Binding a ribonuclease A-domain protein from Oryzias

A phenylalanine on a strand, with a methionine and several positively charged residues nearby, marks this site on the target, a ribonuclease A-domain protein from Oryzias. The binder is a helical miniprotein of 67 residues. All structures and binding effects here are computed predictions, and none is measured in a laboratory.

Target sequence: MKTLSACFLLVLLSAVGHTEAQFQKQVVSAMEPGQCREKMAEIHEDCFHSDTFIVTDEAKINALCQGVDGDMKTFSKDVFKIVDCTRKTEKPCVYEGVVHTKSKLKLKCQKNLPVKFLGAARN

Starting binder sequence: NRIQRLEQRERMAWQRLDRLLQLAKQDPGRYAYYRRQYDQTWDRLDRTERERDRAEREQRQQQQGQQ

Every replacement is made in the binder. Each mutant is built from, and compared with, the best design so far, which at first is the starting design.

L17, on the binder's first helix, rests against the target's phenylalanine, F75. Is binding lower or higher after L to V at position 17?

Prediction: Lower. The mutant cannot be placed on the target with confidence. Valine is shorter and less suited to a helix, so it may cover the ring poorly.

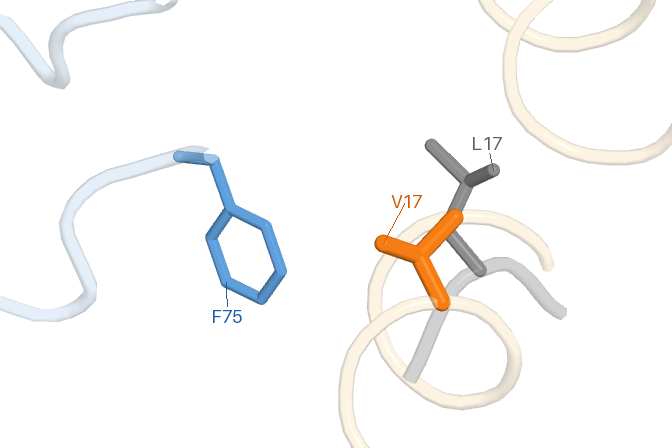
L to V at position 17 beside target F75, with the old side chain gray, the new one orange and the target blue. The close-ups each come from a single predicted structure, whose polar contacts are dashed; some don't hold up in repeat predictions, and the text doesn't count them.

Binder Y31, on the second helix, only grazes target D69. Is Y to H at position 31 good or bad for binding?

Prediction: Neither good nor bad. The histidine makes no lasting contact, and there is probably little to lose here. The tyrosine stays.

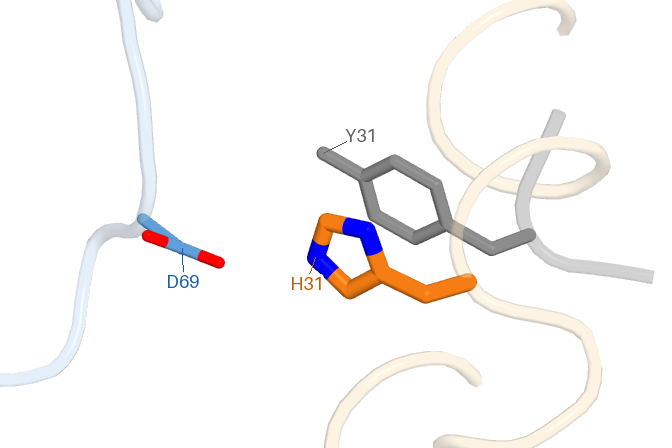
Y to H at position 31, with target D69.

Binder Y38, on the second helix, lies against target M72 and F75 and hydrogen-bonds to the backbone of target K73. How does Y to N at position 38 change binding?

Prediction: It leaves binding about as is, and is not kept. Asparagine loses F75 but retains M72 and the hydrogen bond. New contacts from binder K25 and Y31 to target Q66, G67 and G70 may make up for the missing ring.

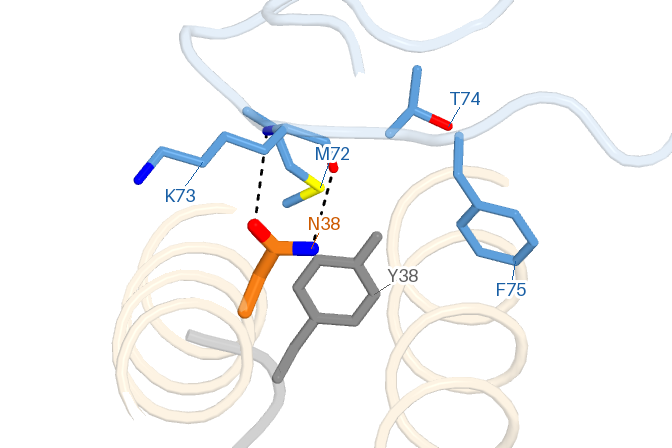
Y to N at position 38, with target M72, K73, T74 and F75.

Binder R35, on the second helix, hydrogen-bonds to the backbone of target D71 and leans on target M72. Does the mutant with R to M at position 35 outperform the best design so far?

Prediction: No, it underperforms, and no reliable binding arrangement emerges. Methionine is long and flexible like arginine, but its inability to donate a side-chain hydrogen bond may matter.

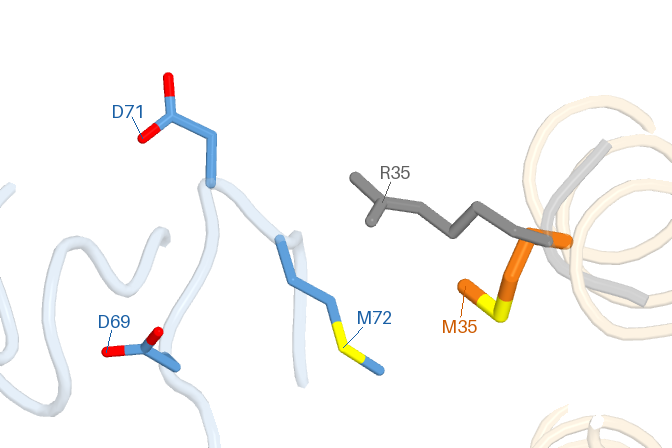
R to M at position 35, with target D69, D71 and M72.

Take the same arginine, beside target D71 and M72. Does R to Q at position 35 give a stronger binder or a weaker one?

Prediction: A far weaker one, again with uncertain placement. Glutamine can donate a hydrogen bond but is shorter and neutral, suggesting that arginine's reach or charge also counts.

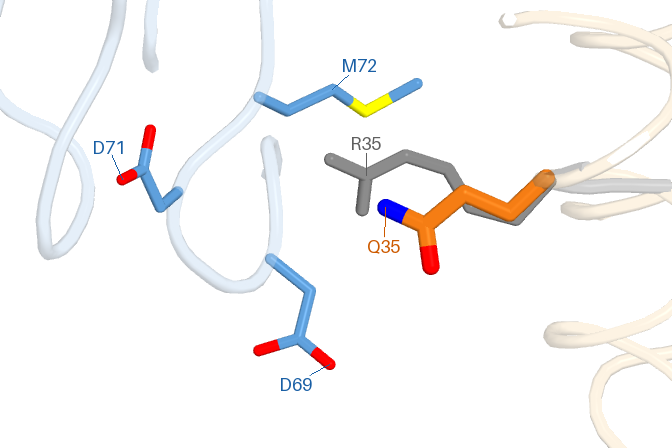
R to Q at position 35, overlaid on the earlier pose, with target D69, D71 and M72.

Binder W14, on the first helix, touches target F75, K106 and A121. Does W to Y at position 14 bring a gain in affinity?

Prediction: Yes, affinity improves, and the replacement is carried forward. Tyrosine keeps F75 and A121 but leaves K106, while binder L21 slips off F75. The smaller ring may fit more easily, though these contacts do not explain the gain.

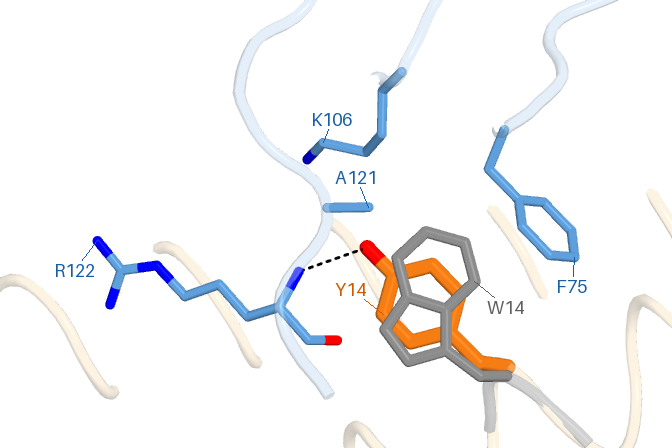
W to Y at position 14, with target F75, K106, A121 and R122.

Binder E7 and A24, both on the first helix, have no stable contact with the target. Is binding lower or higher after E to A at position 7 together with A to M at position 24?

Prediction: Higher, and both are kept. The new methionine reaches target M72, while the alanine stays out of contact. Added hydrophobic packing is a plausible reason, but neither replacement is tested alone.

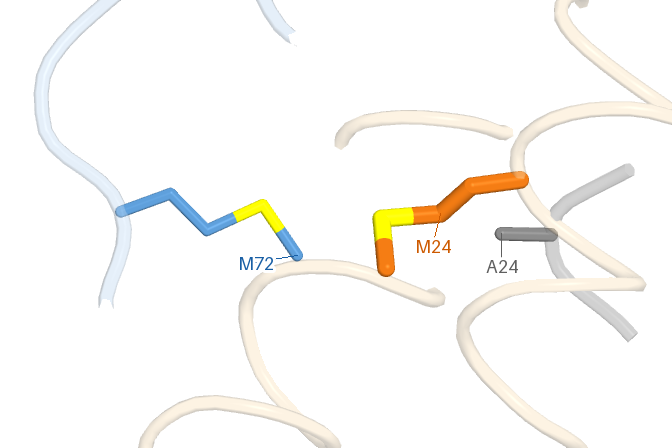
A to M at position 24, with target M72.

Binder E56, on the second helix, forms a salt bridge with R122 in a target loop. Is E to F at position 56 good or bad for binding?

Prediction: Neither, so the glutamate stays. Phenylalanine finds no steady partner. However, binder E10 now pairs with R122 and binder Y14 hydrogen-bonds to its backbone, perhaps offsetting the lost bridge.

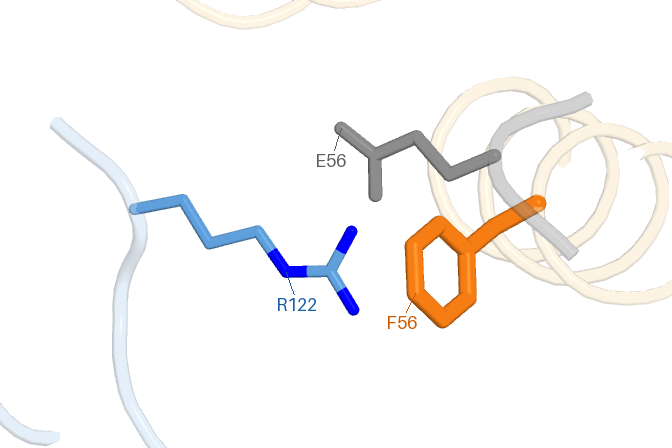
E to F at position 56, with target R122.

Binder E49, on the second helix, forms a salt bridge with target K106. What does E to L at position 49 do to binding?

Prediction: It erodes binding severely. The binder shifts, with the leucine against target F75 and A121. Salt bridges form elsewhere, but binder Y14 loses target A121 and N123, and binder L17 loses F75. The original charge pair probably helps hold the helices in register.

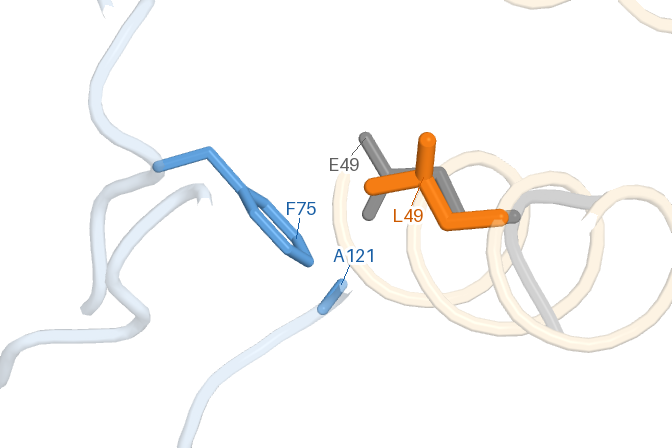
E to L at position 49, with target F75 and A121 and the old binder overlaid on the new pose.

Binder W42, on the second helix, spans target K73, T74, F75 and K106, and binder E49 pairs with that last lysine. Does a mutant with W to R at position 42 and E to P at position 49 outperform the best design so far?

Prediction: No, it falls far short and has no dependable pose. Arginine brings positive charge near the target's lysines, while proline removes an acid and can distort the helix. Either or both could be responsible.

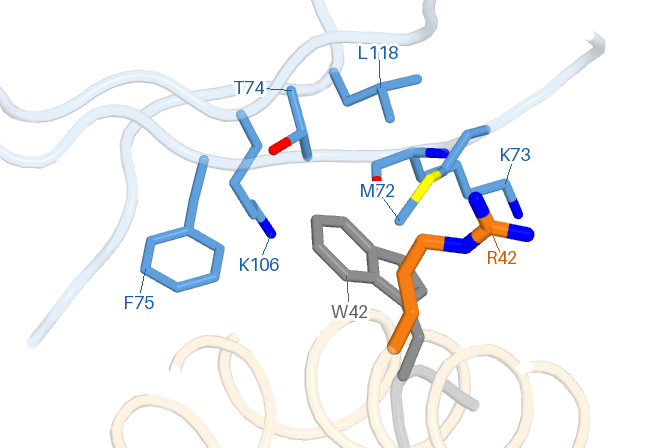
W to R at position 42, overlaid on the earlier pose, with target M72, K73, T74, F75, K106 and L118.

Binder D46, on the second helix, pairs with target K106 in the starting design but has no steady partner in the best design so far. Does D to E at position 46 make a stronger binder or a weaker one?

Prediction: A stronger binder, which is carried forward. Glutamate forms a salt bridge with target K73, probably because its extra carbon carries the same charge farther. Binder E10 also gains a bridge to target R122, and binder Y14 settles against that arginine.

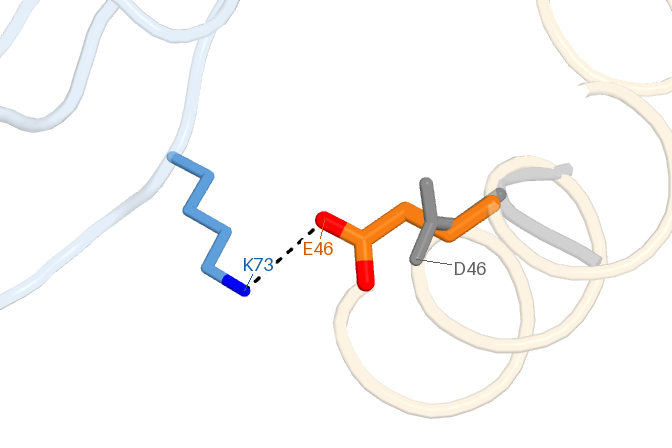
D to E at position 46, with target K73.

Binder R52, on the second helix, lies against target R122 despite their like charges. Does R to K at position 52 raise affinity?

Prediction: No, it reduces affinity. Lysine stays near R122 without packing against it, and binder E10 loses its bridge to that residue. Flat arginine head groups can stack, so lysine may keep the repulsion without the compensating contact.

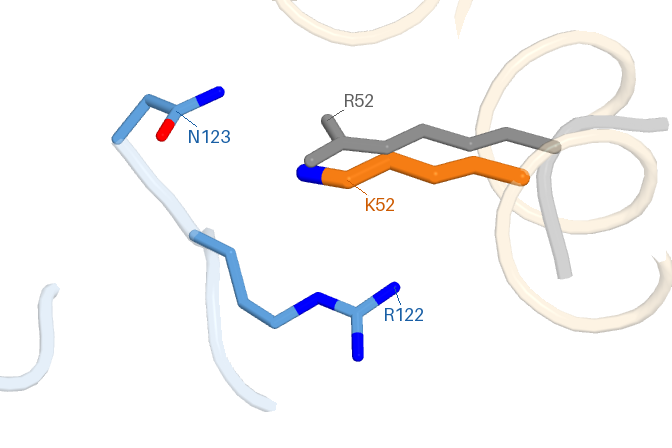
R to K at position 52, with target R122 and N123.

Binder R35 contacts target D71 and M72, and binder E46 pairs with target K73. Is binding lower or higher after R to I at position 35 and E to Y at position 46?

Prediction: Much lower, with no trustworthy placement. Isoleucine cannot supply arginine's hydrogen bond, and tyrosine cannot form the salt bridge. Both losses may contribute.

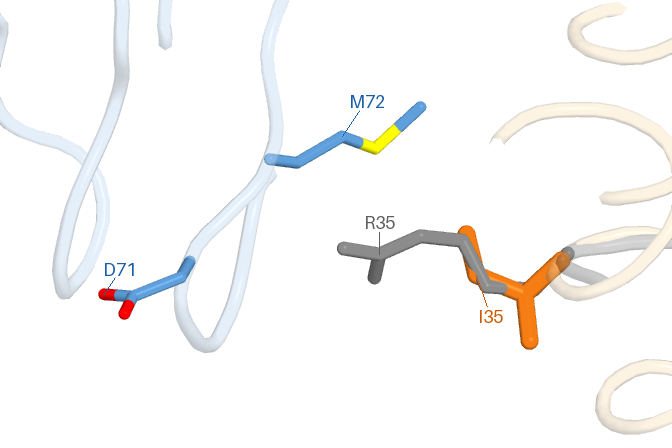
R to I at position 35, overlaid on the earlier pose, with target D71 and M72.

Binder Y14 now touches target F75, A121, R122 and N123, while binder D53, on the second helix, pairs with R122. Is combining Y to S at position 14 with D to S at position 53 good or bad for binding?

Prediction: Very bad. Binder S14 only brushes target K77, and S53 has no stable partner. The binder moves, and although it makes other contacts, its L17 and L21 leave F75. The serines are probably too small to hold this end of the site, though their separate effects are unknown.

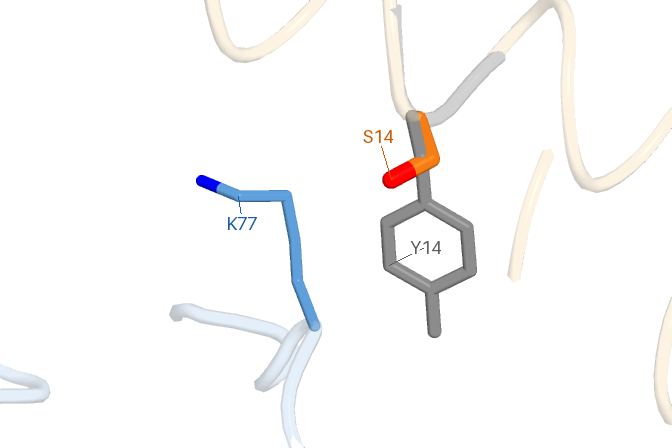
Y to S at position 14, with target K77 and the old binder overlaid on the new pose.

Binder Y14 meets target F75 and the loop around R122, while binder Y38 meets target M72 and the K73 backbone. How do Y to W at position 14 and Y to F at position 38 together change binding?

Prediction: They erode it sharply. Tryptophan trades target R122 and N123 for K106. Phenylalanine touches target M72, K73 and F75 but lacks the hydroxyl for the backbone hydrogen bond. Undoing the earlier gain at position 14 and losing that bond may both play a part.

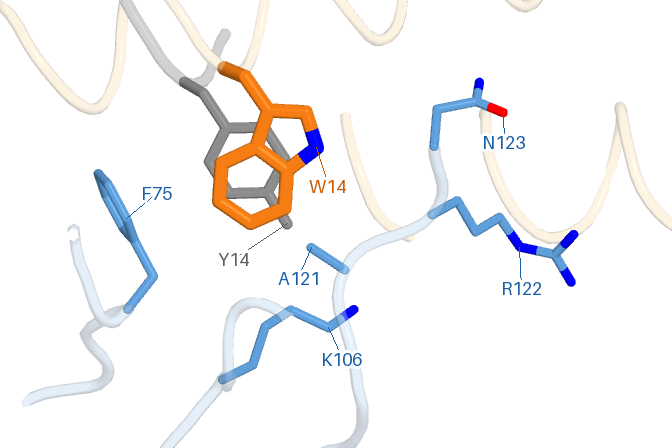
Y to W at position 14, with target F75, K106, A121, R122 and N123.

Binder W42 covers target K73, T74, F75 and K106. Does the mutant with W to E at position 42 outperform the best design so far?

Prediction: No, it underperforms by a wide margin, and its placement is uncertain. Even between lysines, a negative charge seems unable to replace tryptophan's broad packing surface.

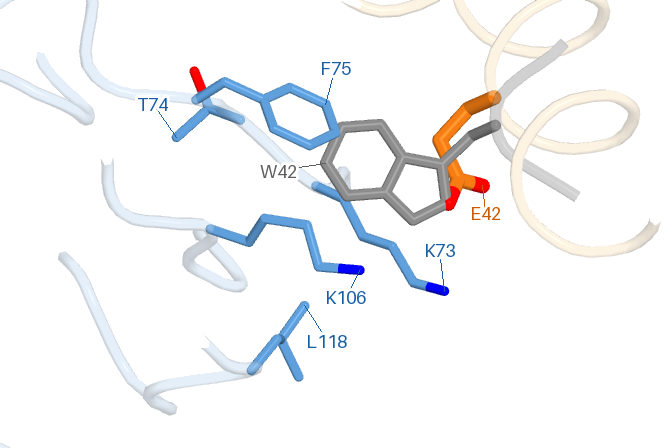
W to E at position 42, with target K73, T74, F75, K106 and L118.

Binder R35 and Y38 both touch target M72 and hydrogen-bond to the target backbone, at D71 and K73 respectively. Is the binder stronger or weaker with R to Y at position 35 and Y to W at position 38?

Prediction: Far weaker, with no convincing bound arrangement. The bulky rings may crowd the strand or misplace their hydrogen-bond donors, but neither can be singled out.

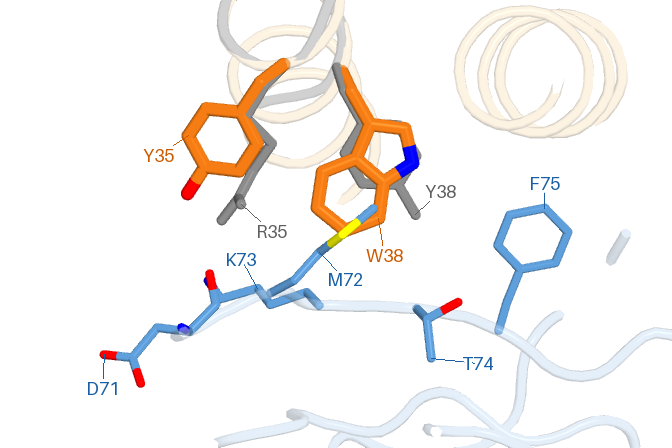
R to Y at position 35 and Y to W at position 38, overlaid on the earlier pose, with target D71 through F75.

Binder R2, early in the first helix, makes no lasting target contact. Does R to Q at position 2 increase affinity?

Prediction: No, affinity is essentially unchanged, and the arginine stays. Glutamine also lacks a partner, as expected away from the interface.

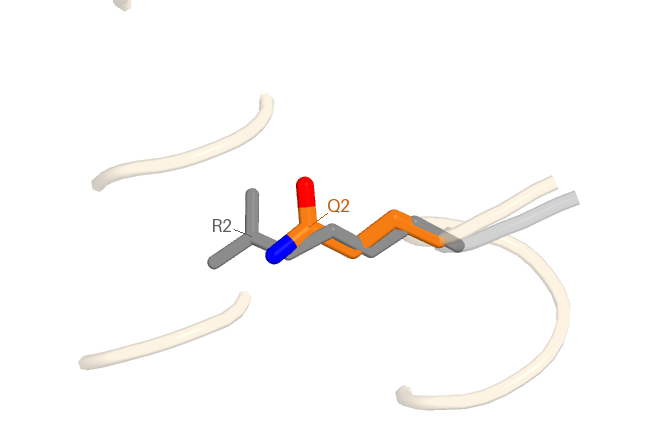
R to Q at position 2, with no target residue near enough to draw.

Binder L17 rests on target F75, while binder R44, on the second helix, has no steady target contact. Is binding lower or higher after L to I at position 17 and R to E at position 44?

Prediction: Lower. Isoleucine still touches F75, but binder L21 no longer does, and the glutamate finds no partner. Like valine, isoleucine branches near the backbone and may disturb packing, although the charge reversal could also contribute.

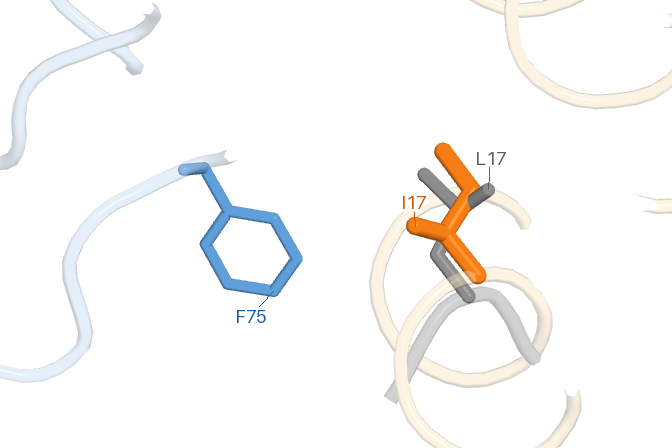
L to I at position 17, with target F75.

The best design overall carries E to A at position 7, W to Y at position 14, A to M at position 24 and D to E at position 46. It is predicted to bind far better than the start, and its interface is modelled with confidence.

Final binder sequence: NRIQRLAQRERMAYQRLDRLLQLMKQDPGRYAYYRRQYDQTWDRLERTERERDRAEREQRQQQQGQQ

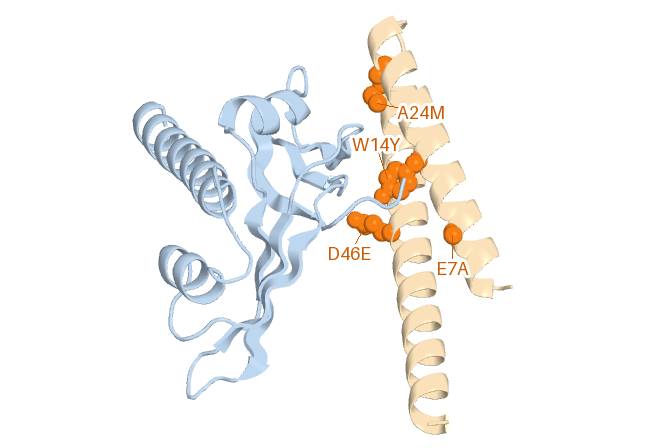
The final complex, with the target pale blue, the binder pale orange and side chains that differ from the start as orange spheres.

Against this target, the predictions favor aromatic and hydrophobic cover over target F75 and M72. In the binder, that means tryptophan at 42, tyrosine at 14 and leucine at 17, accompanied by leucine at 21 and methionine at 24, whose individual worth is untested. They also favor hydrogen bonds to the target's strand backbone, from arginine at binder position 35 and a donor at 38, where asparagine does about as well as tyrosine.

Around this core, the predictions favor acids facing the target's positive charges: glutamate at binder position 46 for K73 and at 49 for K106. Binder E10, D53 and E56 gather around target R122, though E56 appears dispensable, and arginine is preferred to lysine at binder position 52. They argue against replacing binder R35 or W42, putting leucine at 49, or branching near the backbone at 17, and, on the evidence of paired replacements, against shrinking positions 14 and 53 to serine or removing the donor at 38.